Changing an antibody Fv against a dioxygenase LigA domain protein

The starting design was an antibody Fv with no reliably predicted position on its target, an extradiol ring-cleavage dioxygenase LigAB LigA subunit domain-containing protein. All structures, and the binding verdicts drawn from their interfaces, were computed rather than measured.

Target: MSNYKIDKIVQRIIKETQFREKLLENIDYLKELNLTNEEFNALVKAEPALLSAVGMHPILQMHYMMFRTPEIGIHVSVNDCLAIKNGDYHG

Starting design: VH: EVQLVESGGGLVQPGGSLRLSCAASGYTYRAYFINWVRQAPGKGLEWVGRIYLKTGSTQYSGKFKGRFTISADTSKNTAYLQMNSLRAEDTAVYYCARSPAYIETPFDVWGQGTLVTVSS VL: DIQMTQSPSSLSASVGDRVTITCRSSQSIPDLFFFHGLEWYQQKPGKAPKLLIYKASSLQSGVPSRFSGSGSGTDFTLTISSLQPEDFATYYCFQFLNSRGTFGQGTKVEIK

Folding the sequences together gives this model.
């Protein structure tokens, strides 16, 4: 299931420096984007199950999770990145 | 007018310690990395490590075996490189460089470097 | 630990020559949407490095169009189509993967 609006938000994060920096500073700016409560919660929590449930494309899910936790960086597979977010990886 | 200025370099004996500073000005946004990159005289560039200023998370090259520690004081927009158990091979110009928080990790702003000399 | 090997280590060329520098990675650099970890830097004596190319082939703003980058996987190339006197410098490739950054050893370009 795909969600054009959600995927477009991620594409803007990738392409538009000012939009990206605004969200990096304060994720609550997502409230200005006419999201459902489920979409907003998924983007704020940045958990793979929630992102999938709102229809984000798997490749864009990896981009979004790296945007939210950039210190993790690019790793050898998408599954490894998703597993990091699904587990107790805080810290 | 973003600028990075390194300081704290100097002469130190083997086994000694030194703390370098990287002060950022013209920029208060904290969602970026400060990287430390060094260059021994006549040699190539070597990435030492980085800190994400928003969270304090650090990452290091494995070459230093925990002898170097990166930290920051976000109220001063300053990153630090604490170097312990210094060796002659740590003699280098140490640069700090900013990189974006996401996607491309180009070093878009560099300081001018500070020289560390480890000599008996 | 990813190793980045540049070739040649040094070269001499005349103004107007086409110069090609290669960089080989010990691991394949992933080609994910909107990501590319390979960069090229220029460093002149006594100066901090300057970004030329990012994402393997994207030219940084303010960099002359005679510079270009190409490649994917493990093999990457920086090309200077018509060498100029101000291009005397050392060139480095760089990547960031697995929470670690690595520079190539550098290629010194000397103008005859």
């Amino acid at each position: 299931m795909s969600n054009y609006k959600i995927d477009k938000i991620v594409q803007r994060i990738i392409k538009e420096t000012q939009f990206r920096e605004k969200l990096l500073e304060n994720i609550d700016y997502l409230k200005e984007l006419n999201l459902t409560n489920e979409e907003f919660n998924a983007l704020v929590k940045a958990e793979p199950a929630l992102l999938s449930a709102v229809g984000m494309h798997p490749i864009l899910q990896m981009h979004y999770m790296m945007f939210r936790t950039p210190e993790i960086g690019i790793h050898v597979s998408v599954n490894d990145c998703l597993a990091i977010k699904n587990g107790d990886y805080h810290g | 007018e973003v600028q990075l200025v390194e300081s704290g370099g100097g002469l130190v004996q083997p086994g000694g310690s030194l703390r370098l500073s990287c002060a950022a000005s013209g920029y208060t946004y904290r969602a970026y990395f400060i990287n430390w990159v060094r260059q021994a005289p006549g040699k190539g560039l070597e990435w030492v490590g980085r800190i994400y200023l928003k969270t304090g998370s650090t990452q290091y090259s494995g070459k230093f075996k925990g002898r170097f520690t990166i930290s920051a004081d976000t109220s001063k927009n300053t990153a630090y490189l604490q170097m312990n158990s210094l060796r002659a091979e740590d003699t280098a110009v140490y640069y700090c460089a900013r990189s974006p928080a996401y996607i491309e990790t180009p070093f878009d702003v560099w300081g001018q470097g500070t020289l560390v000399t480890v000599s008996s | 630990d990813i190793q980045m090997t540049q070739s040649p280590s040094s070269l001499s060329a005349s103004v107007g020559d086409r110069v090609t520098i290669t960089c080989r990675s010990s691991q394949s650099i992933p080609d994910l949407f909107f990501f590319h970890g390979l960069e090229w830097y220029q460093q002149k004596p006594g100066k901090a490095p300057k970004l030329l190319i990012y994402k393997a082939s994207s030219l940084q703003s303010g960099v002359p169009s005679r510079f270009s980058g190409s490649g994917s996987g493990t093999d990457f190339t920086l090309t200077i189509s018509s060498l100029q006197p101000e291009d005397f410098a050392t060139y480095y490739c760089f990547q960031f993967l697995n929470s670690r950054g690595t520079f190539g050893q550098g290629t010194k370009v000397e103008i005859k």

Residues were numbered sequentially along each chain, not by an antibody convention. Each mutant was built from the current lead, the best design up to that point.

The first mutant carried heavy-chain Y29S and P100R with light-chain F35L. It was predicted to bind more strongly and became the current lead. A defined pose emerged: heavy-chain Arg100 formed a salt bridge with target Glu21, heavy-chain Ser29 rested against target Glu25, and light-chain Leu35 met target His63, Met66 and Ile74. Charge pairing and hydrophobic packing plausibly helped, though no change was isolated.

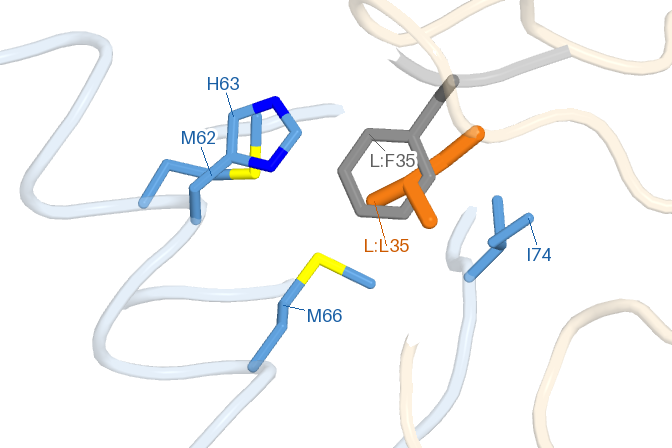
Light-chain F35L (old side chain gray, new orange) beside target Met62, His63, Met66 and Ile74 (blue). Only one of the repeated predictions is pictured each time, with dashes for its possible hydrogen bonds; the text follows the consensus of the predictions, so the two can differ.

The model suggested that heavy-chain R30T with light-chain L32F and L97H lowered affinity. Heavy-chain position 30 had no consistent partner either way. Light-chain position 32 traded its backbone hydrogen bond to target His63 for packing against Ser77. Light-chain His97 lost leucine's contacts with target Ile74, His75 and Val76, perhaps being too polar for that stretch.

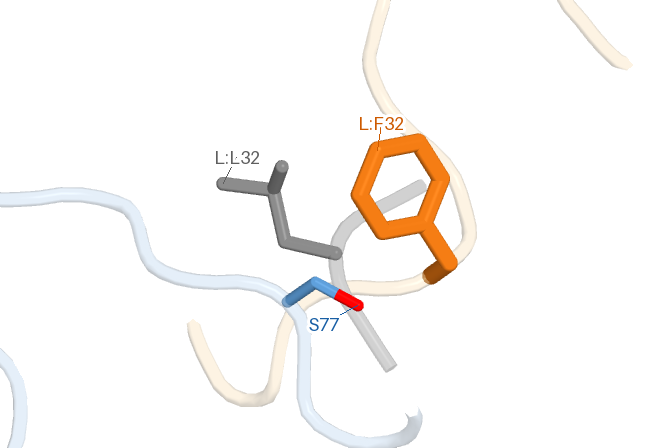
Light-chain L32F near target Ser77, with the old binder overlaid on the new pose.

With heavy-chain F33P and I103T swapped in, predicted binding ended up far weaker, and the pose became uncertain. Heavy-chain Phe33 had covered target Pro70 and Glu71, while heavy-chain Ile103 had lain against target Ile14 and Arg20. Both replacements offered less nonpolar surface, and proline may also have distorted CDR-H1.

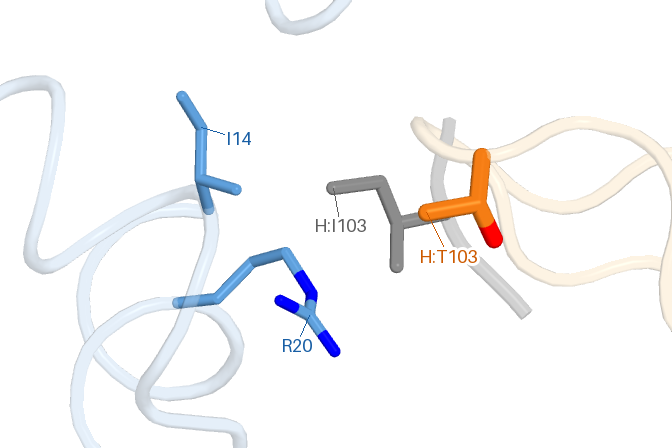
Heavy-chain I103T with target Ile14 and Arg20.

Heavy-chain S29Y, R100S and I103G came next, and computed affinity fell sharply, leaving no dependable pose. Serine could not preserve the salt bridge to target Glu21, glycine had no side chain to offer Ile14 and Arg20, and tyrosine restored bulk beside Glu25. Any of these could have hurt.

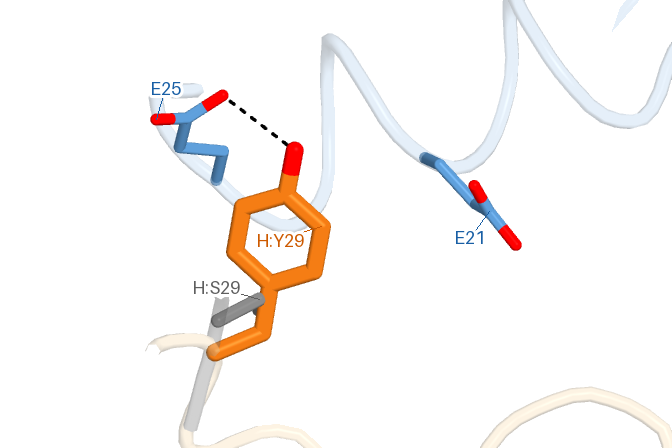
Heavy-chain S29Y with target Glu21 and Glu25.

For heavy-chain S29Y and A31F with light-chain F33D, the verdict was a large predicted loss. The binder could no longer be placed reliably. The heavy-chain rings may have crowded target Leu24 and Glu25, while the light-chain aspartate put a charge where phenylalanine had packed against target Ile59 and His63.

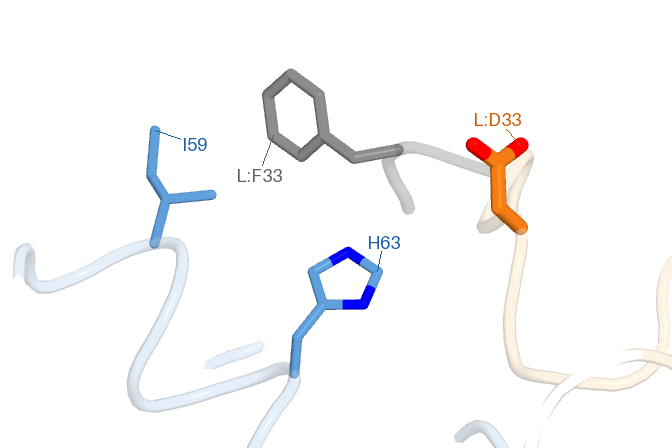
Light-chain F33D, overlaid on the earlier pose, with target Ile59 and His63.

Heavy-chain Y32L with light-chain H36V was expected to weaken the complex, and its pose was unresolved. Leucine lacked the hydroxyl of heavy-chain Tyr32, which had hydrogen-bonded to target Glu21. Light-chain His36 had only grazed target Ile74, though its replacement could also have mattered.

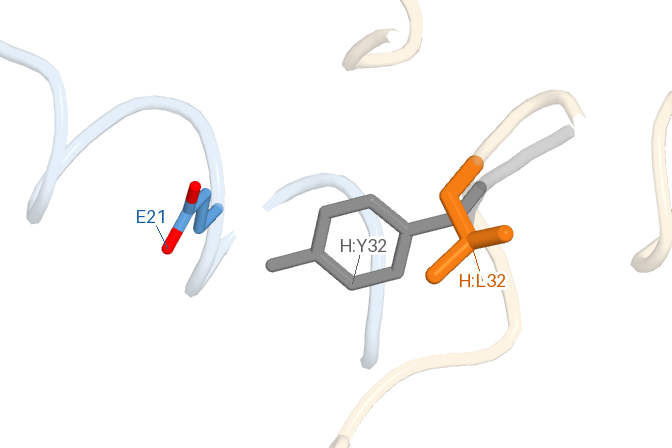
Heavy-chain Y32L with target Glu21.

A mutant combining heavy-chain I103P and light-chain F33A was modelled as a weaker binder than the current lead. The proline kept contact with target Arg20 but not Ile14, and the alanine lost phenylalanine's hold on target Ile59 and His63. As the pose shifted, light-chain Phe34 reached target His63 and Met66, but the salt bridge to Glu21 disappeared.

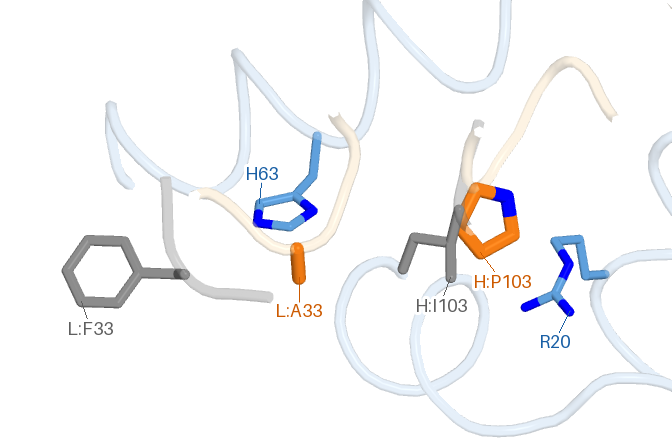
Light-chain F33A and heavy-chain I103P with target Arg20 and His63, the old binder overlaid on the new pose.

Heavy-chain I103T with light-chain L35F and G37D left predicted affinity much lower, without a clear pose. Threonine again reduced the hydrophobic surface facing target Ile14 and Arg20. The light-chain changes brought bulk and charge near target Ile74, possibly a poor fit for that nonpolar patch.

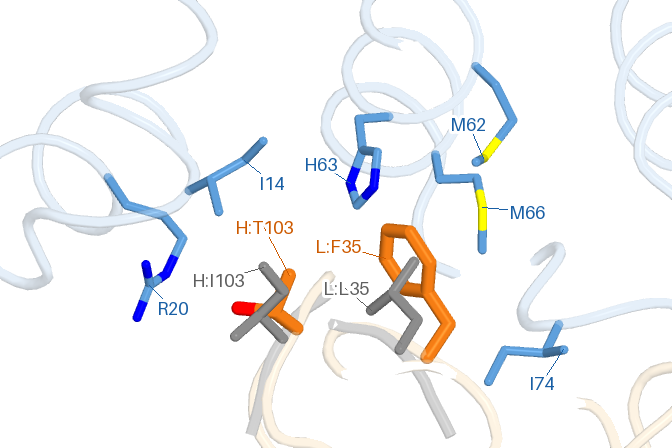
Light-chain L35F and heavy-chain I103T, overlaid on the earlier pose, with target Ile14, Arg20, Met62, His63, Met66 and Ile74.

Swapping in light-chain P30F and L32F gave a far stronger predicted binder, which became the current lead. The pose shifted. Light-chain Phe30 gave up proline's contacts with target Ile74 and Val76, while light-chain Phe32 settled against the hydrophobic target residues Met62, Val78 and Cys81 and paired backbones with Val76. Heavy-chain Tyr102 gained a backbone-to-backbone hydrogen bond with target Ile74. Because L32F had also appeared in a weaker mutant, any benefit from it probably depended on its neighbours.

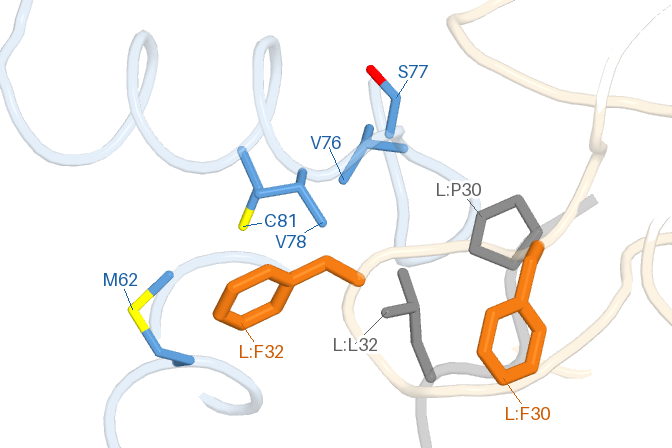
Light-chain L32F and P30F with target Met62, Val76, Ser77, Val78 and Cys81, the old binder overlaid on the new pose.

This lead was then modified through heavy-chain K54H and light-chain L35H, and computed affinity dropped steeply, with no trustworthy pose. Heavy-chain Lys54 had hydrogen-bonded to the backbone of target Leu24 and Glu25, which the shorter histidine might not reach. Light-chain Leu35 had by then only brushed target Ile74 and His75.

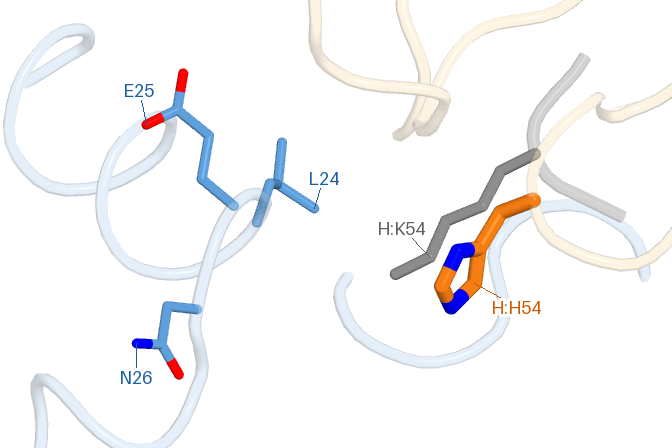
Heavy-chain K54H with target Leu24, Glu25 and Asn26.

Heavy-chain Y27R and Y102L were assessed together: a large predicted loss, and an undefined pose. Heavy-chain Tyr27 had hydrogen-bonded to target Glu21. Heavy-chain Tyr102 had nestled among target Ile13, Arg20, Met66, Phe67 and Ile74 while hydrogen-bonding to His63. Leucine offered neither its broad ring nor its hydroxyl, a likely part of the cost.

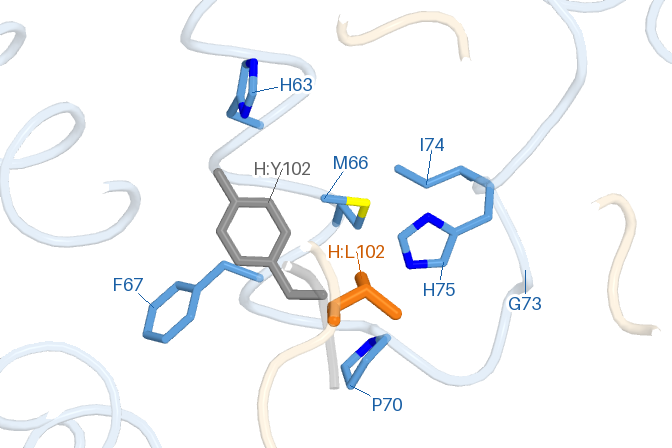
Heavy-chain Y102L with target His63, Met66, Phe67, Pro70, Gly73, Ile74 and His75.

Heavy-chain I103V with light-chain F96P was expected to weaken the complex greatly. The valine kept target Arg20 but lost Ile74, which the new proline touched instead. Hydrogen bonds from heavy-chain Tyr102 to target Ile74 and from light-chain Asp31 to target His75 vanished. New contacts with target Ile14, Thr17 and His63 apparently did not compensate.

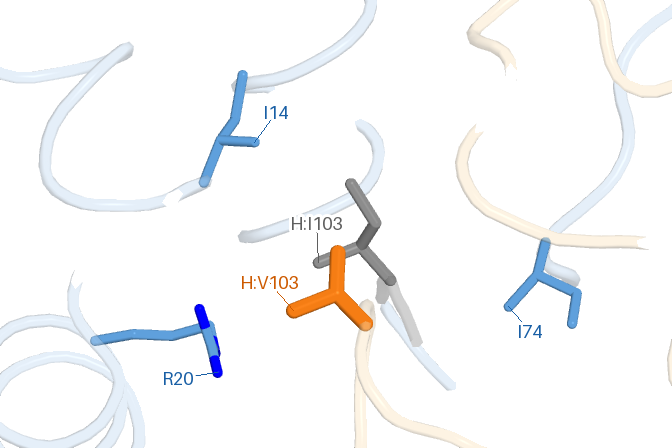
Heavy-chain I103V with target Ile14, Arg20 and Ile74.

The next mutant carried heavy-chain Y52T with light-chain D31V and L35R. It was much the weaker binder in the prediction, and its placement was doubtful. It lacked the ring that had lain against target Pro70 and Glu71 and the aspartate that had hydrogen-bonded to His75. The arginine also added charge near target Ile74.

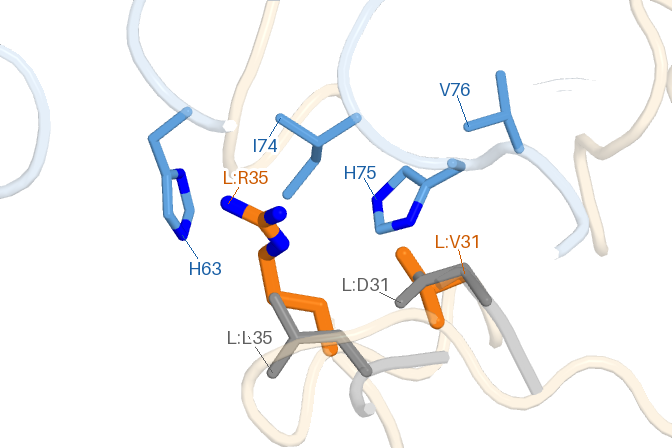
Light-chain D31V and L35R, overlaid on the earlier pose, with target His63, Ile74, His75 and Val76.

The model suggested that heavy-chain F33S and Y52I left affinity far lower, with no settled pose. Both original rings had pressed against target Glu71, and the tyrosine also against Pro70. Smaller side chains probably could not cover that loop as well.

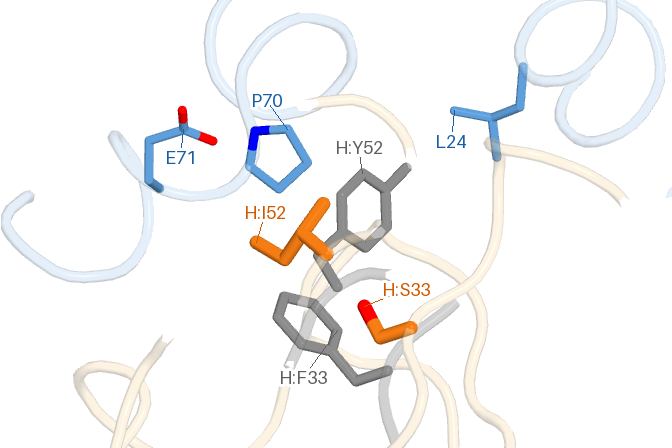
Heavy-chain Y52I and F33S with target Leu24, Pro70 and Glu71.

With heavy-chain S29G and E104D, predicted binding ended up stronger, and this mutant became the current lead. Glycine, like serine, only skimmed target Glu25, and the shorter aspartate lost glutamate's faint contact with target Arg20. Heavy-chain Ala31 gained packing and a backbone hydrogen bond with target Glu25, although heavy-chain Tyr102 lost packing against target Ile13 and Ile74. Glycine may have let CDR-H1 settle closer, but the contacts did not clearly explain the gain.

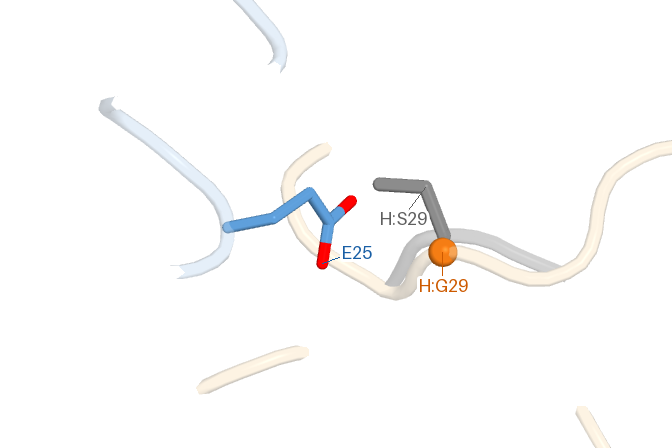
Heavy-chain S29G with target Glu25.

When heavy-chain G29I and Y52E were introduced, computed affinity fell a long way and the pose became unreliable. Isoleucine added bulk near target Glu25. Glutamate replaced the ring beside target Pro70 and Glu71, where like charges may have repelled.

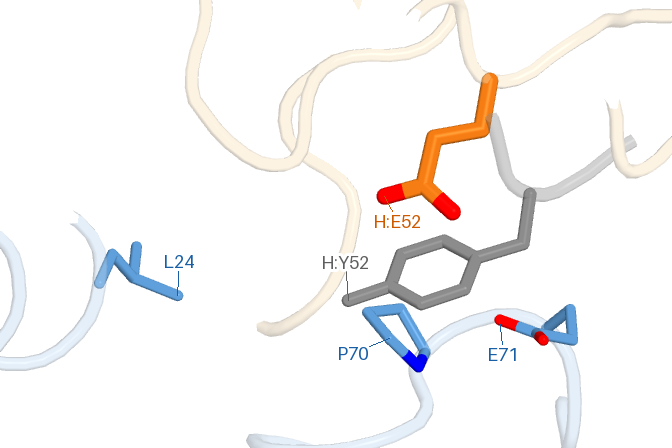
Heavy-chain Y52E with target Leu24, Pro70 and Glu71.

For heavy-chain R50Y with light-chain S99A, the predicted verdict was a large loss. Tyrosine kept arginine's hydrogen bond to the target Glu71 backbone, and both new residues packed against target Ile74. However, the backbone pairing with Ile74 passed from heavy-chain Tyr102 to light-chain Ala99, heavy-chain Thr55 lost its hydrogen bond to target Glu71, and heavy-chain Ile103 left target Arg20. The displaced contacts may have been worth more than the new ones.

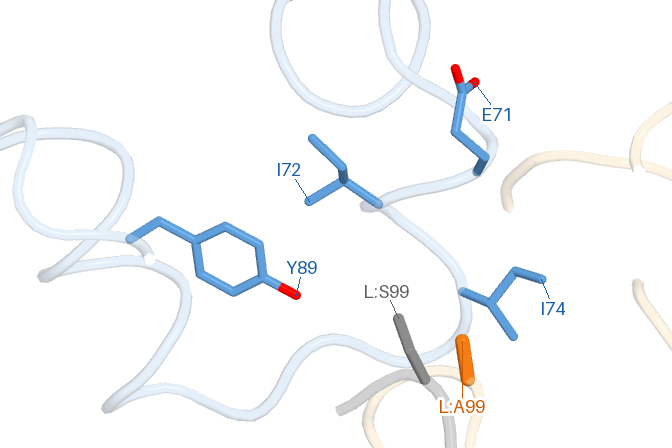
Light-chain S99A with target Glu71, Ile72, Ile74 and Tyr89.

The best design overall carried heavy-chain Y29G (by way of serine), P100R and E104D, plus light-chain P30F, L32F and F35L. It was predicted to bind far better than the start, through a confidently modelled interface.

Final design: VH: EVQLVESGGGLVQPGGSLRLSCAASGYTGRAYFINWVRQAPGKGLEWVGRIYLKTGSTQYSGKFKGRFTISADTSKNTAYLQMNSLRAEDTAVYYCARSRAYIDTPFDVWGQGTLVTVSS VL: DIQMTQSPSSLSASVGDRVTITCRSSQSIFDFFFLHGLEWYQQKPGKAPKLLIYKASSLQSGVPSRFSGSGSGTDFTLTISSLQPEDFATYYCFQFLNSRGTFGQGTKVEIK

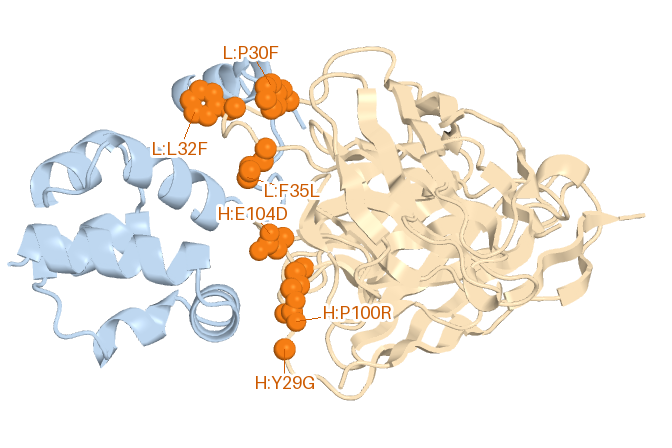
The whole final complex, with the target pale blue, the binder pale orange and side chains that differ from the start as orange spheres.

On the heavy chain, the predictions favored a positive Arg100 opposite target Glu21, an aromatic, hydrogen-bonding Tyr102 against target His63, Met66 and Phe67, and a hydrophobic Ile103 by target Arg20 and Ile74. They also favored a small Ala31 and a long donor, Lys54, beside target Leu24 and Glu25. Target Glu71 was best served by the heavy-chain rings Phe33 and Tyr52, with hydrogen bonds from Arg50, Thr55 and Gln59.

On the light chain, they favored Phe32 and Phe33 over the hydrophobic patch around target Met62, with polar Asp31 and Asn98 and nonpolar Leu97 along target His75 to Ser77. Backbone pairing with target Ile74 to Val76 appeared worth preserving.

Since changes always came in groups, these preferences remained inferences. The predictions argued against removing the contacting aromatic rings, shrinking heavy-chain Ile103, putting bulk at heavy-chain position 29, or adding charge at light-chain positions 33, 35 and 37.